Designing a Helical Binder Against RuvA

The target is the Holliday junction branch migration complex subunit RuvA from Mesoaciditogaceae, or possibly one domain of it. RuvA is best known for binding four-way DNA junctions during recombination.

The site is built mostly from helices. One stretch offers greasy and polar residues: F92, M100, L109 and T112, with D106 and H108 close by. Another runs through E144, E147, T148, A151 and L152. A third, near the end of the chain, combines F174 and L182 with the charged residues E175, K179 and R186. A binder therefore meets oily patches ringed by charges of both signs.

Target sequence: MIWALRGSIFRKNQNSIILNVHDVMYEIRVSSKEISQITEEEDIVIFIRENVREGEPTELIGFLTEDGQLLYDALTGVNGIGPRNALKMMDFVDLNTLAMAIETKDTHLLSTLPGIGPKMADRMVVELSGKIKPSERSNSKFGEAVETLIALGFARQEAFEAVRRATESGAENFEDVVKAALSSIRKG

The binder is a 68-residue minibinder with three helices. Helix 1 supplies most of the contacts, helix 2 reaches toward L182 and R186, and helix 3 lies near F92, H108 and T112.

Starting binder: SEEENRERRSITIRRFANILRLLKYRGYPEEAEELEKVFLEFVDKGTEEALEKLEKLIEKYFRMLAAQ

Here is the predicted structure of the unmutated complex.
Amino acid sequence: MIWALRGSIFRKNQNSIILNVHDVMYEIRVSSKEISQITEEEDIVIFIRENVREGEPTELIGFLTEDGQLLYDALTGVNGIGPRNALKMMDFVDLNTLAMAIETKDTHLLSTLPGIGPKMADRMVVELSGKIKPSERSNSKFGEAVETLIALGFARQEAFEAVRRATESGAENFEDVVKAALSSIRKG
Amino acid sequence: SEEENRERRSITIRRFANILRLLKYRGYPEEAEELEKVFLEFVDKGTEEALEKLEKLIEKYFRMLAAQ
């Protein structure tokens, strides 16, 4: 089983990448959101799930993070959610948001996901309860705050420094880090 | 509870960042600009009214993109 691949980007498509691994070209399906985050200047590591389809070539599903892999596994574990819809849903939800929605039985939030109506939202709550956990990453709020500032249009270096200053000044939770970083970067 | 309200705001900020990136990537710059303004209003004011406005707009754009 292929666990991950490391290589350079040969091509970015709408819903896949072509990864060059020592002159072997792999087509890997990746969420549109994650493709938008890939820079073509450096080698990357892509975490892999193989989607074996009877009578068809094996499809490689790729993720930039192990959390993305866990999210995909949770979604495809629900009866009625297939690999392609799971990838679409990953553009709309992350692991922590899904875990919280399941824990609090927030079917309203779940129904905002593509292909998810009220009945499927209820099924997700039932089938995922007790099976999905939030990310255990220790520095995830720092990285998430940086990515929030980048989404707002700040350069990566600028966003990184603003978030660093916010955490050094004592901001501890995700909301406070984002607000403090924005206050700092907008004034300076 | 106060913890639940903090988690609500954290989820909202995460969803904002996600939908903002998705709007820009899929070629909806005017919608992205509107969402940015509403988000910064929430950051600046911190009121429940500003949060509800942001949440409604986030949901609107998620549903718009999910329908494609």

Nothing here was measured in a laboratory: the structures are modelled, and each effect is called from how favorably a structure prediction model rates the interface. Each mutant is compared with the running best, which changes only when a mutant is predicted to be better.

1. Does F62I improve binding, or is it a liability? Neither; it is predicted to be neutral, so the running best stays as it is. In the running best, the binder's F62, on helix 3, rests against the target's F92. I62 instead meets the target's H108, L109 and T112 as the whole pose shifts. The binder's R15 gains a salt bridge with D106, while N18 loses its hydrogen bond to the backbone of D91. One greasy side chain replaces another, which may be why gains and losses roughly cancel.

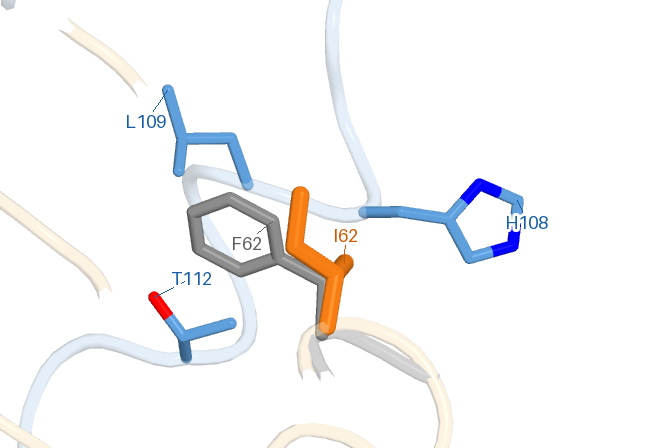
Close-up of F62I, with the old side chain gray, the new one orange and the target's H108, L109 and T112 blue; the old binder is laid onto the new pose. Dashes in these pictures mark polar contacts in a single prediction; only those that persist from model to model count as bonds in the text.

2. Would the F42L variant hurt the binder's grip on the target? Yes, it is expected to weaken binding, and the mutation is not kept. F42 sits on helix 2 and lies against the target's K179. L42 makes no steady contact with the target, and the neighboring V43 loses its contact with L182. Leucine is smaller than phenylalanine and lacks its aromatic ring, so it probably cannot replace that contact.

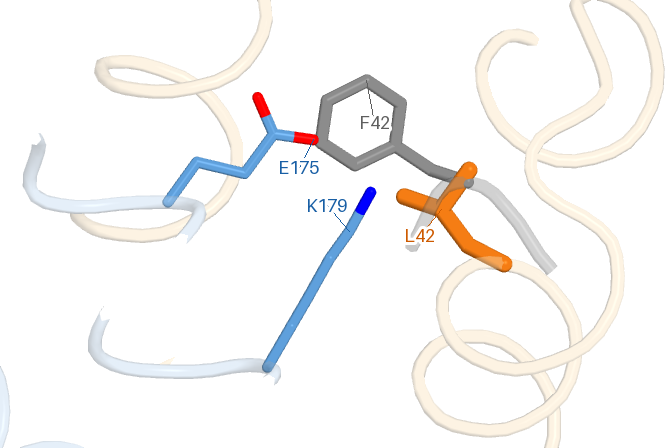
Close-up of F42L, with the target's E175 and K179.

3. Does the N18S + G46D + F62V variant hold on to the target more tightly? Seemingly yes, by prediction, and all three mutations carry forward into a new running best. On helix 1, N18 bonds to the target's K33 and to the backbone of D91 and F92; S18 keeps only the bond to F92. G46, in a loop, touches nothing, whereas D46 forms a salt bridge with K179, despite lying close to the like-charged E175. On helix 3, V62 trades F92 for H108 and L109. The pose also shifts, and R15 gains a salt bridge with D106. The new charge pairing at D46 is a plausible help, but the three mutations were not separated, so none can be given the credit.

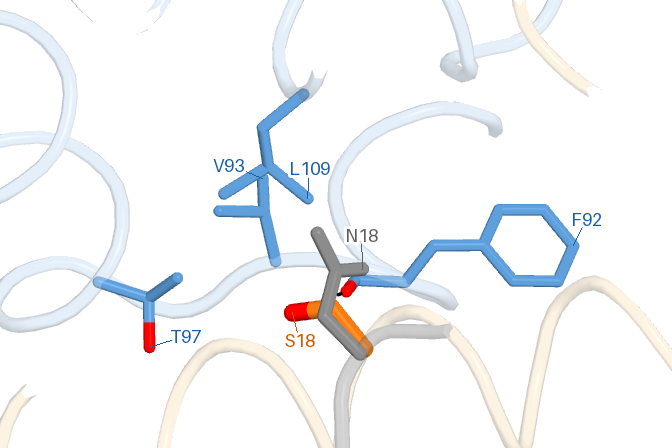
Close-up of N18S, with the target's F92, V93, T97 and L109; the old binder is laid onto the new pose.

4. I'd be very thankful if you could tell me whether the D44M variant loses or gains affinity relative to the running best. It is predicted to lose affinity, so D44 stays. This helix 2 aspartate forms a salt bridge with the target's R186. M44 lies against K179 instead, and the binder's R9 and I13 both lose their packing against E175. Methionine carries no charge, so the lost pairing with R186 is a likely cause.

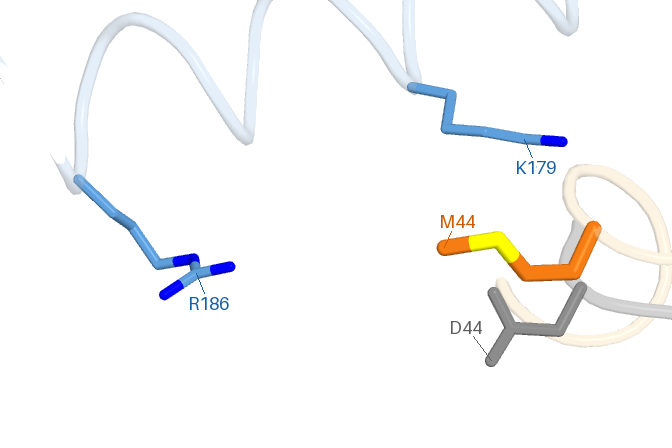
Close-up of D44M, with the target's K179 and R186.

5. Which direction does binding move with I11D? Downward, according to the prediction, and the running best is unchanged. I11, on helix 1, packs against the target's M100. D11 hardly makes contact with it, the pose shifts, and R15 loses its salt bridge with D106. A charged aspartate is a poor partner for a greasy methionine, which probably accounts for at least part of the loss.

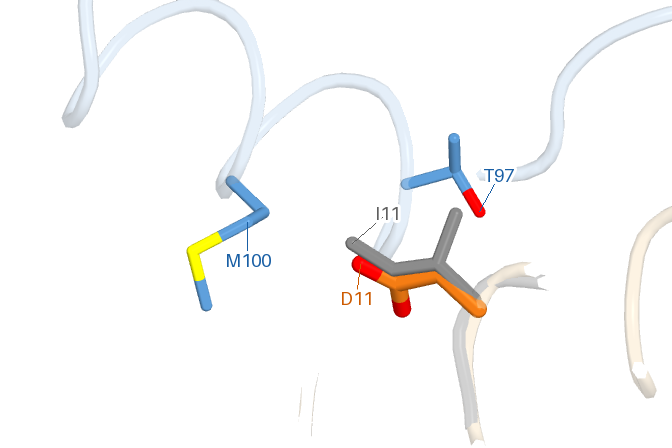
Close-up of I11D, with the target's T97 and M100; the old binder is laid onto the new pose.

6. Can L22E be regarded as beneficial for engagement of the target? No, it is predicted to be detrimental, and L22 is retained. This helix 1 leucine lies against the target's F92 and T112. E22 still touches both, so the number of neighbors does not explain the result. The likelier problem is character: glutamate brings a negative charge to F92 and finds no opposite charge there. The adjacent R21 also loses its salt bridge with E147.

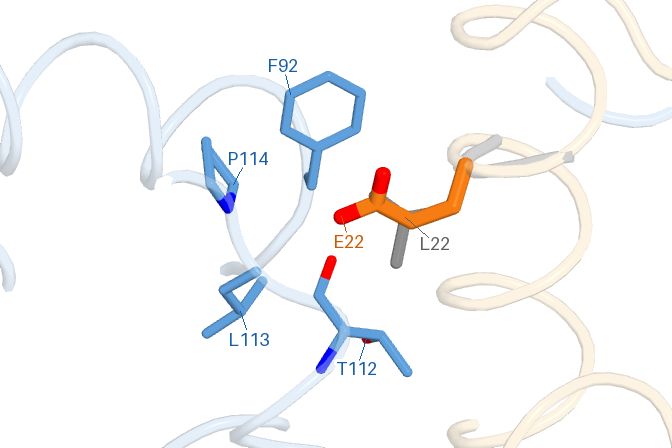
Close-up of L22E, with the target's F92, T112, L113 and P114.

7. Does L40W improve binding, or is it a liability? Neither; it is predicted to be neutral, and L40 remains. On helix 2, L40 packs against the target's L182. W40 keeps that neighbor and adds F154 and R186. The larger aromatic surface finds more to touch, yet the prediction does not improve, and the contacts do not show why.

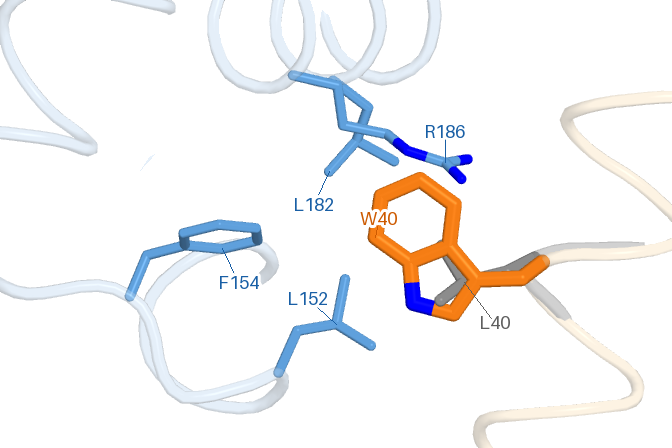
Close-up of L40W, with the target's L152, F154, L182 and R186.

8. Would the I19V + L40R + D44E variant hurt the binder's grip on the target? Yes, it is expected to weaken binding by a large margin, and none of the three is kept. V19, on helix 1, makes only slight contact with the target's L109, where I19 packs on both L109 and T112. On helix 2, R40 has only loose contact around L182, and E44 loses the salt bridge that D44 makes with R186. Putting a positive charge at position 40, near the target's own R186, may be part of the trouble, but the shares cannot be separated.

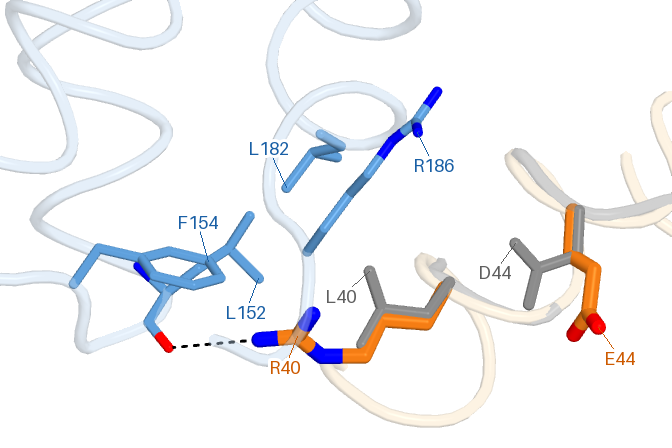
Close-up of L40R and D44E, with the target's L152, F154, L182 and R186.

9. Does the S10T + I13R + R14K variant hold on to the target more tightly? Seemingly not; its grip is predicted to loosen greatly, and the running best stands. In that design, these helix 1 residues face the target near F174: S10 grazes it, I13 packs on F174 and E175, and R14 touches N96, T97 and F174 while pairing with E144. The mutant is not placed reliably enough for its new contacts to be read. Swapping greasy I13 for a charged arginine is a plausible weakness, though it was not tested alone.

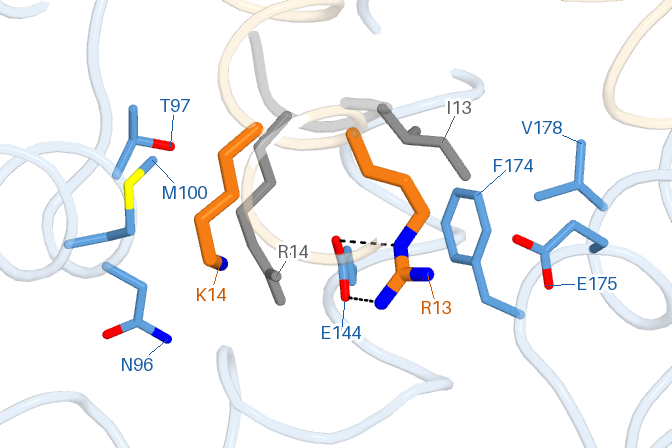
Close-up of I13R and R14K, with the target's N96, T97, M100, E144, F174, E175 and V178.

10. I'd be very thankful if you could tell me whether the S10D variant loses or gains affinity relative to the running best. It is predicted to gain affinity, and D10 carries forward in a new running best. S10, near the start of helix 1, only brushes the target's F174 and E175. D10 packs on F174, and R6 gains a contact with N173. D10 also sits close to E175, another negative charge, which should count against it. The added contacts may outweigh that, but they explain the gain only partly.

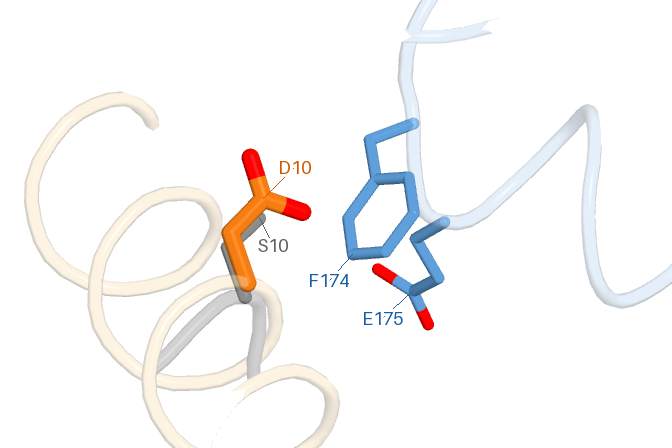
Close-up of S10D, with the target's F174 and E175.

11. Which direction does binding move with R9Y + L40V + V62M? Far downward, by prediction, and the running best is unchanged. R9, on helix 1, packs on the target's E175 and forms a salt bridge with it; Y9 keeps the packing only. On helix 2, V40 still touches R186 but loses L182. On helix 3, M62 keeps H108 and L109 and adds T112. Losing the charge pairing at position 9 is a reasonable suspect, since tyrosine is uncharged, but the mutations came together.

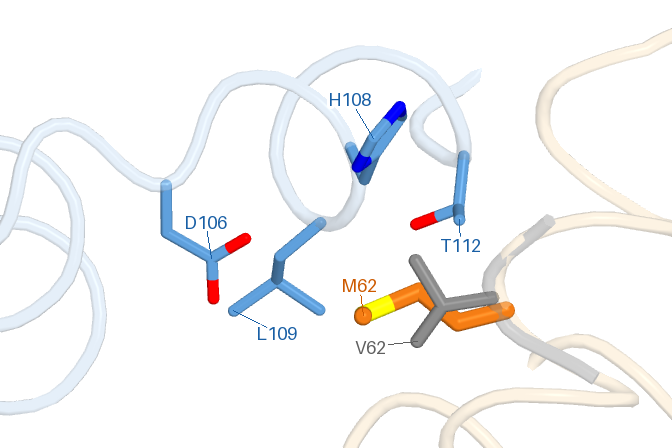
Close-up of V62M, with the target's D106, H108, L109 and T112.

12. Can A66I be regarded as beneficial for engagement of the target? No, it is predicted to be detrimental, and A66 stays. This small helix 3 residue rests on the target's S111. I66 reaches F92 and P114, but the pose shifts, costing R15 its salt bridge with D106 and S18 its hydrogen bond to the backbone of F92. The bulkier side chain probably fits only by disturbing contacts elsewhere.

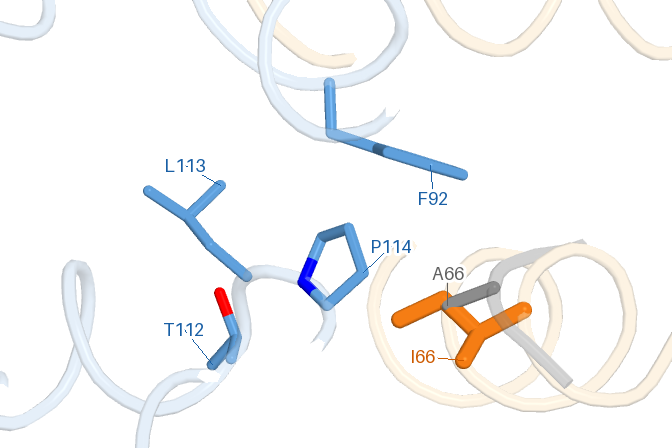
Close-up of A66I, with the target's F92, T112, L113 and P114; the old binder is laid onto the new pose.

13. Does S18D improve binding, or is it a liability? It is a predicted liability, so S18 remains. On helix 1, S18 bonds to the backbone of the target's F92. D18 gives that up for a salt bridge with K33, but it also comes close to D94, which shares its negative charge. The pose shifts, and R15 loses its salt bridge with D106. Repulsion from D94 may offset what K33 offers.

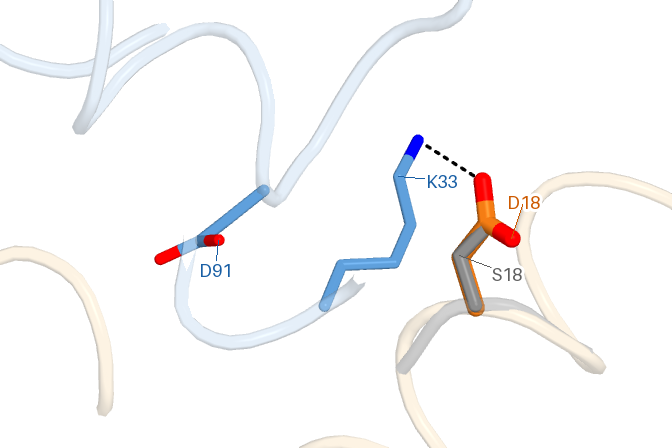
Close-up of S18D, with the target's K33 and D91; the old binder is laid onto the new pose.

14. Would the D10A + L20G + R21K variant hurt the binder's grip on the target? No, binding is expected to hold steady, though nothing is carried forward. All three residues are on helix 1. A10 barely meets the target's F174, and G20 loses the packing that L20 has on A151 and L152. K21 keeps the positive charge and the salt bridge with E147. That last swap is conservative, but the contacts do not explain why losing the leucine costs so little.

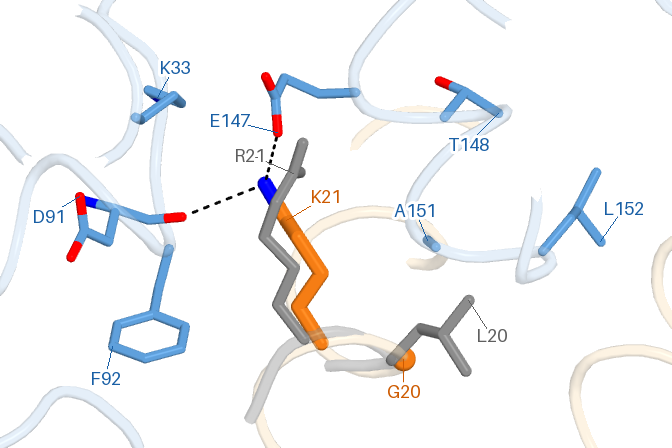
Close-up of L20G and R21K, with the target's K33, D91, F92, E147, T148, A151 and L152.

15. Does the L22H + L40Q + V62S variant hold on to the target more tightly? Seemingly not; its grip is predicted to loosen greatly, and the running best stands. H22 still packs on the target's F92 and T112 and adds hydrogen bonds to T112. Q40 swaps packing on L182 and R186 for a hydrogen bond to R186, and S62 swaps packing on H108 and L109 for one to the backbone of H108. Three greasy side chains become polar at once, and the new hydrogen bonds probably do not repay the lost greasy contact.

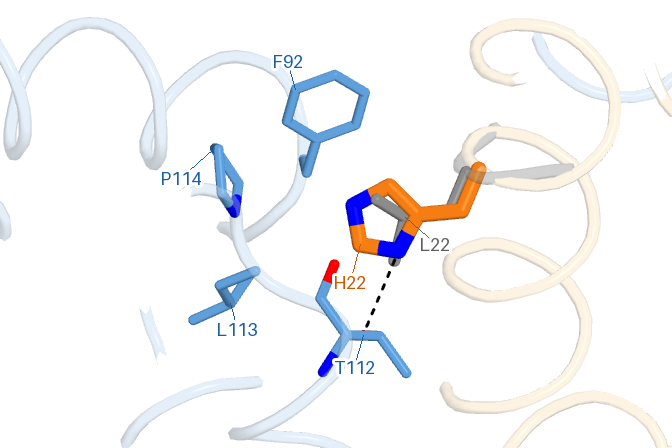
Close-up of L22H, with the target's F92, T112, L113 and P114.

16. I'd be very thankful if you could tell me whether the E59D variant loses or gains affinity relative to the running best. Neither gain nor loss is predicted, and E59 stays. In the running best, this helix 3 residue has no steady contact with the target, and D59 has none either. The charge is also unchanged, so a flat result is unsurprising.

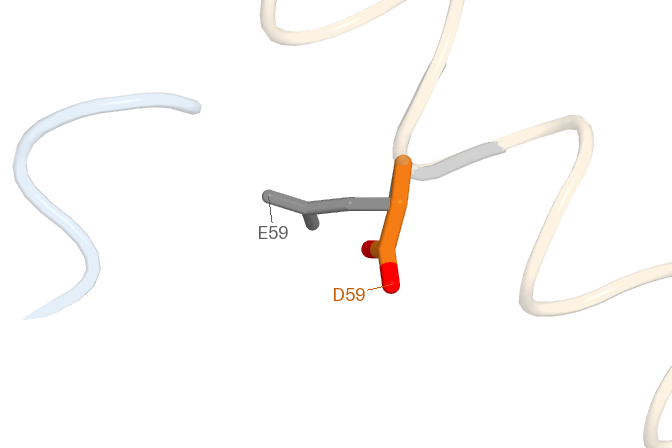
Close-up of E59D, where no target residue is close enough to be drawn.

17. Which direction does binding move with R9W + L40D + V62F? Far downward, by prediction, and the running best is unchanged. R9 pairs with the target's E175, L40 packs on L182 and R186, and V62 packs on H108 and L109. The mutant is not placed with confidence, so its own contacts cannot be read. Tryptophan cannot replace arginine's charge, and aspartate is a poor match for L182; either could contribute, but neither was isolated.

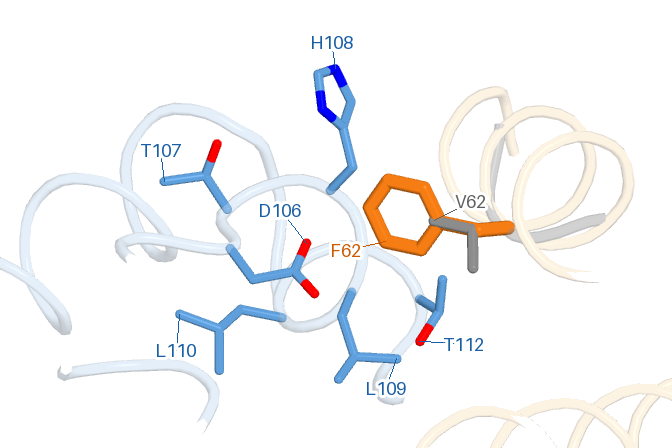
Close-up of V62F, with the target's D106, T107, H108, L109, L110 and T112; the variant is laid onto the earlier design's pose.

The overall best is therefore the mutant from the tenth question. It differs from the starting binder by S10D, N18S, G46D and F62V, and it is predicted to bind better than that start.

Final binder: SEEENRERRDITIRRFASILRLLKYRGYPEEAEELEKVFLEFVDKDTEEALEKLEKLIEKYVRMLAAQ

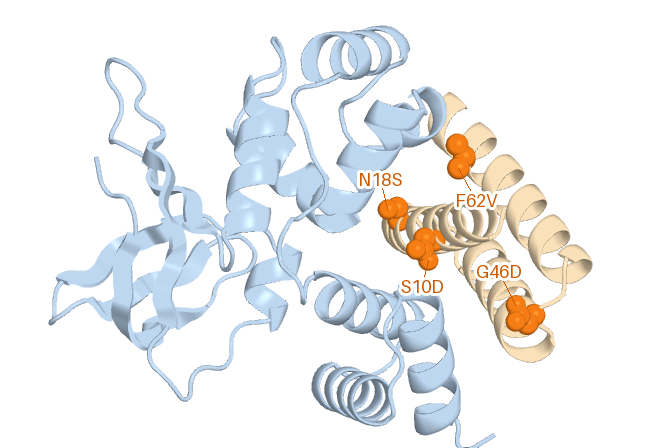
The whole final complex, with the target pale blue, the binder pale orange and the side chains that differ from the start shown as orange spheres.

What does this target want from a binder? The predictions favor a greasy face on helix 1, with I11 against the target's M100 and L22 against F92 and T112. A negative charge at either position is predicted to hurt. Helix 2 should keep F42 against K179 and D44 paired with R186. Position 40 seems to want a large greasy residue: leucine and tryptophan rate alike, while arginine, valine, glutamine and aspartate appear only in mutants that fare far worse alongside other mutations.

Charges work best where they meet their opposites. R9 with E175 looks worth keeping, though both of its replacements came in company. D46 with K179 is promising but equally unisolated. D10 helps when added alone, yet a triple mutant without it holds steady, so its value is less certain.

At position 18, serine is favored over aspartate. Position 66 should stay small, and position 62 appears to suit a greasy side chain, with its best size unsettled. Position 59 tolerates a swap between acids. Above all, the predictions advise against placing charge on the oily patches, or trading greasy contact for a few hydrogen bonds.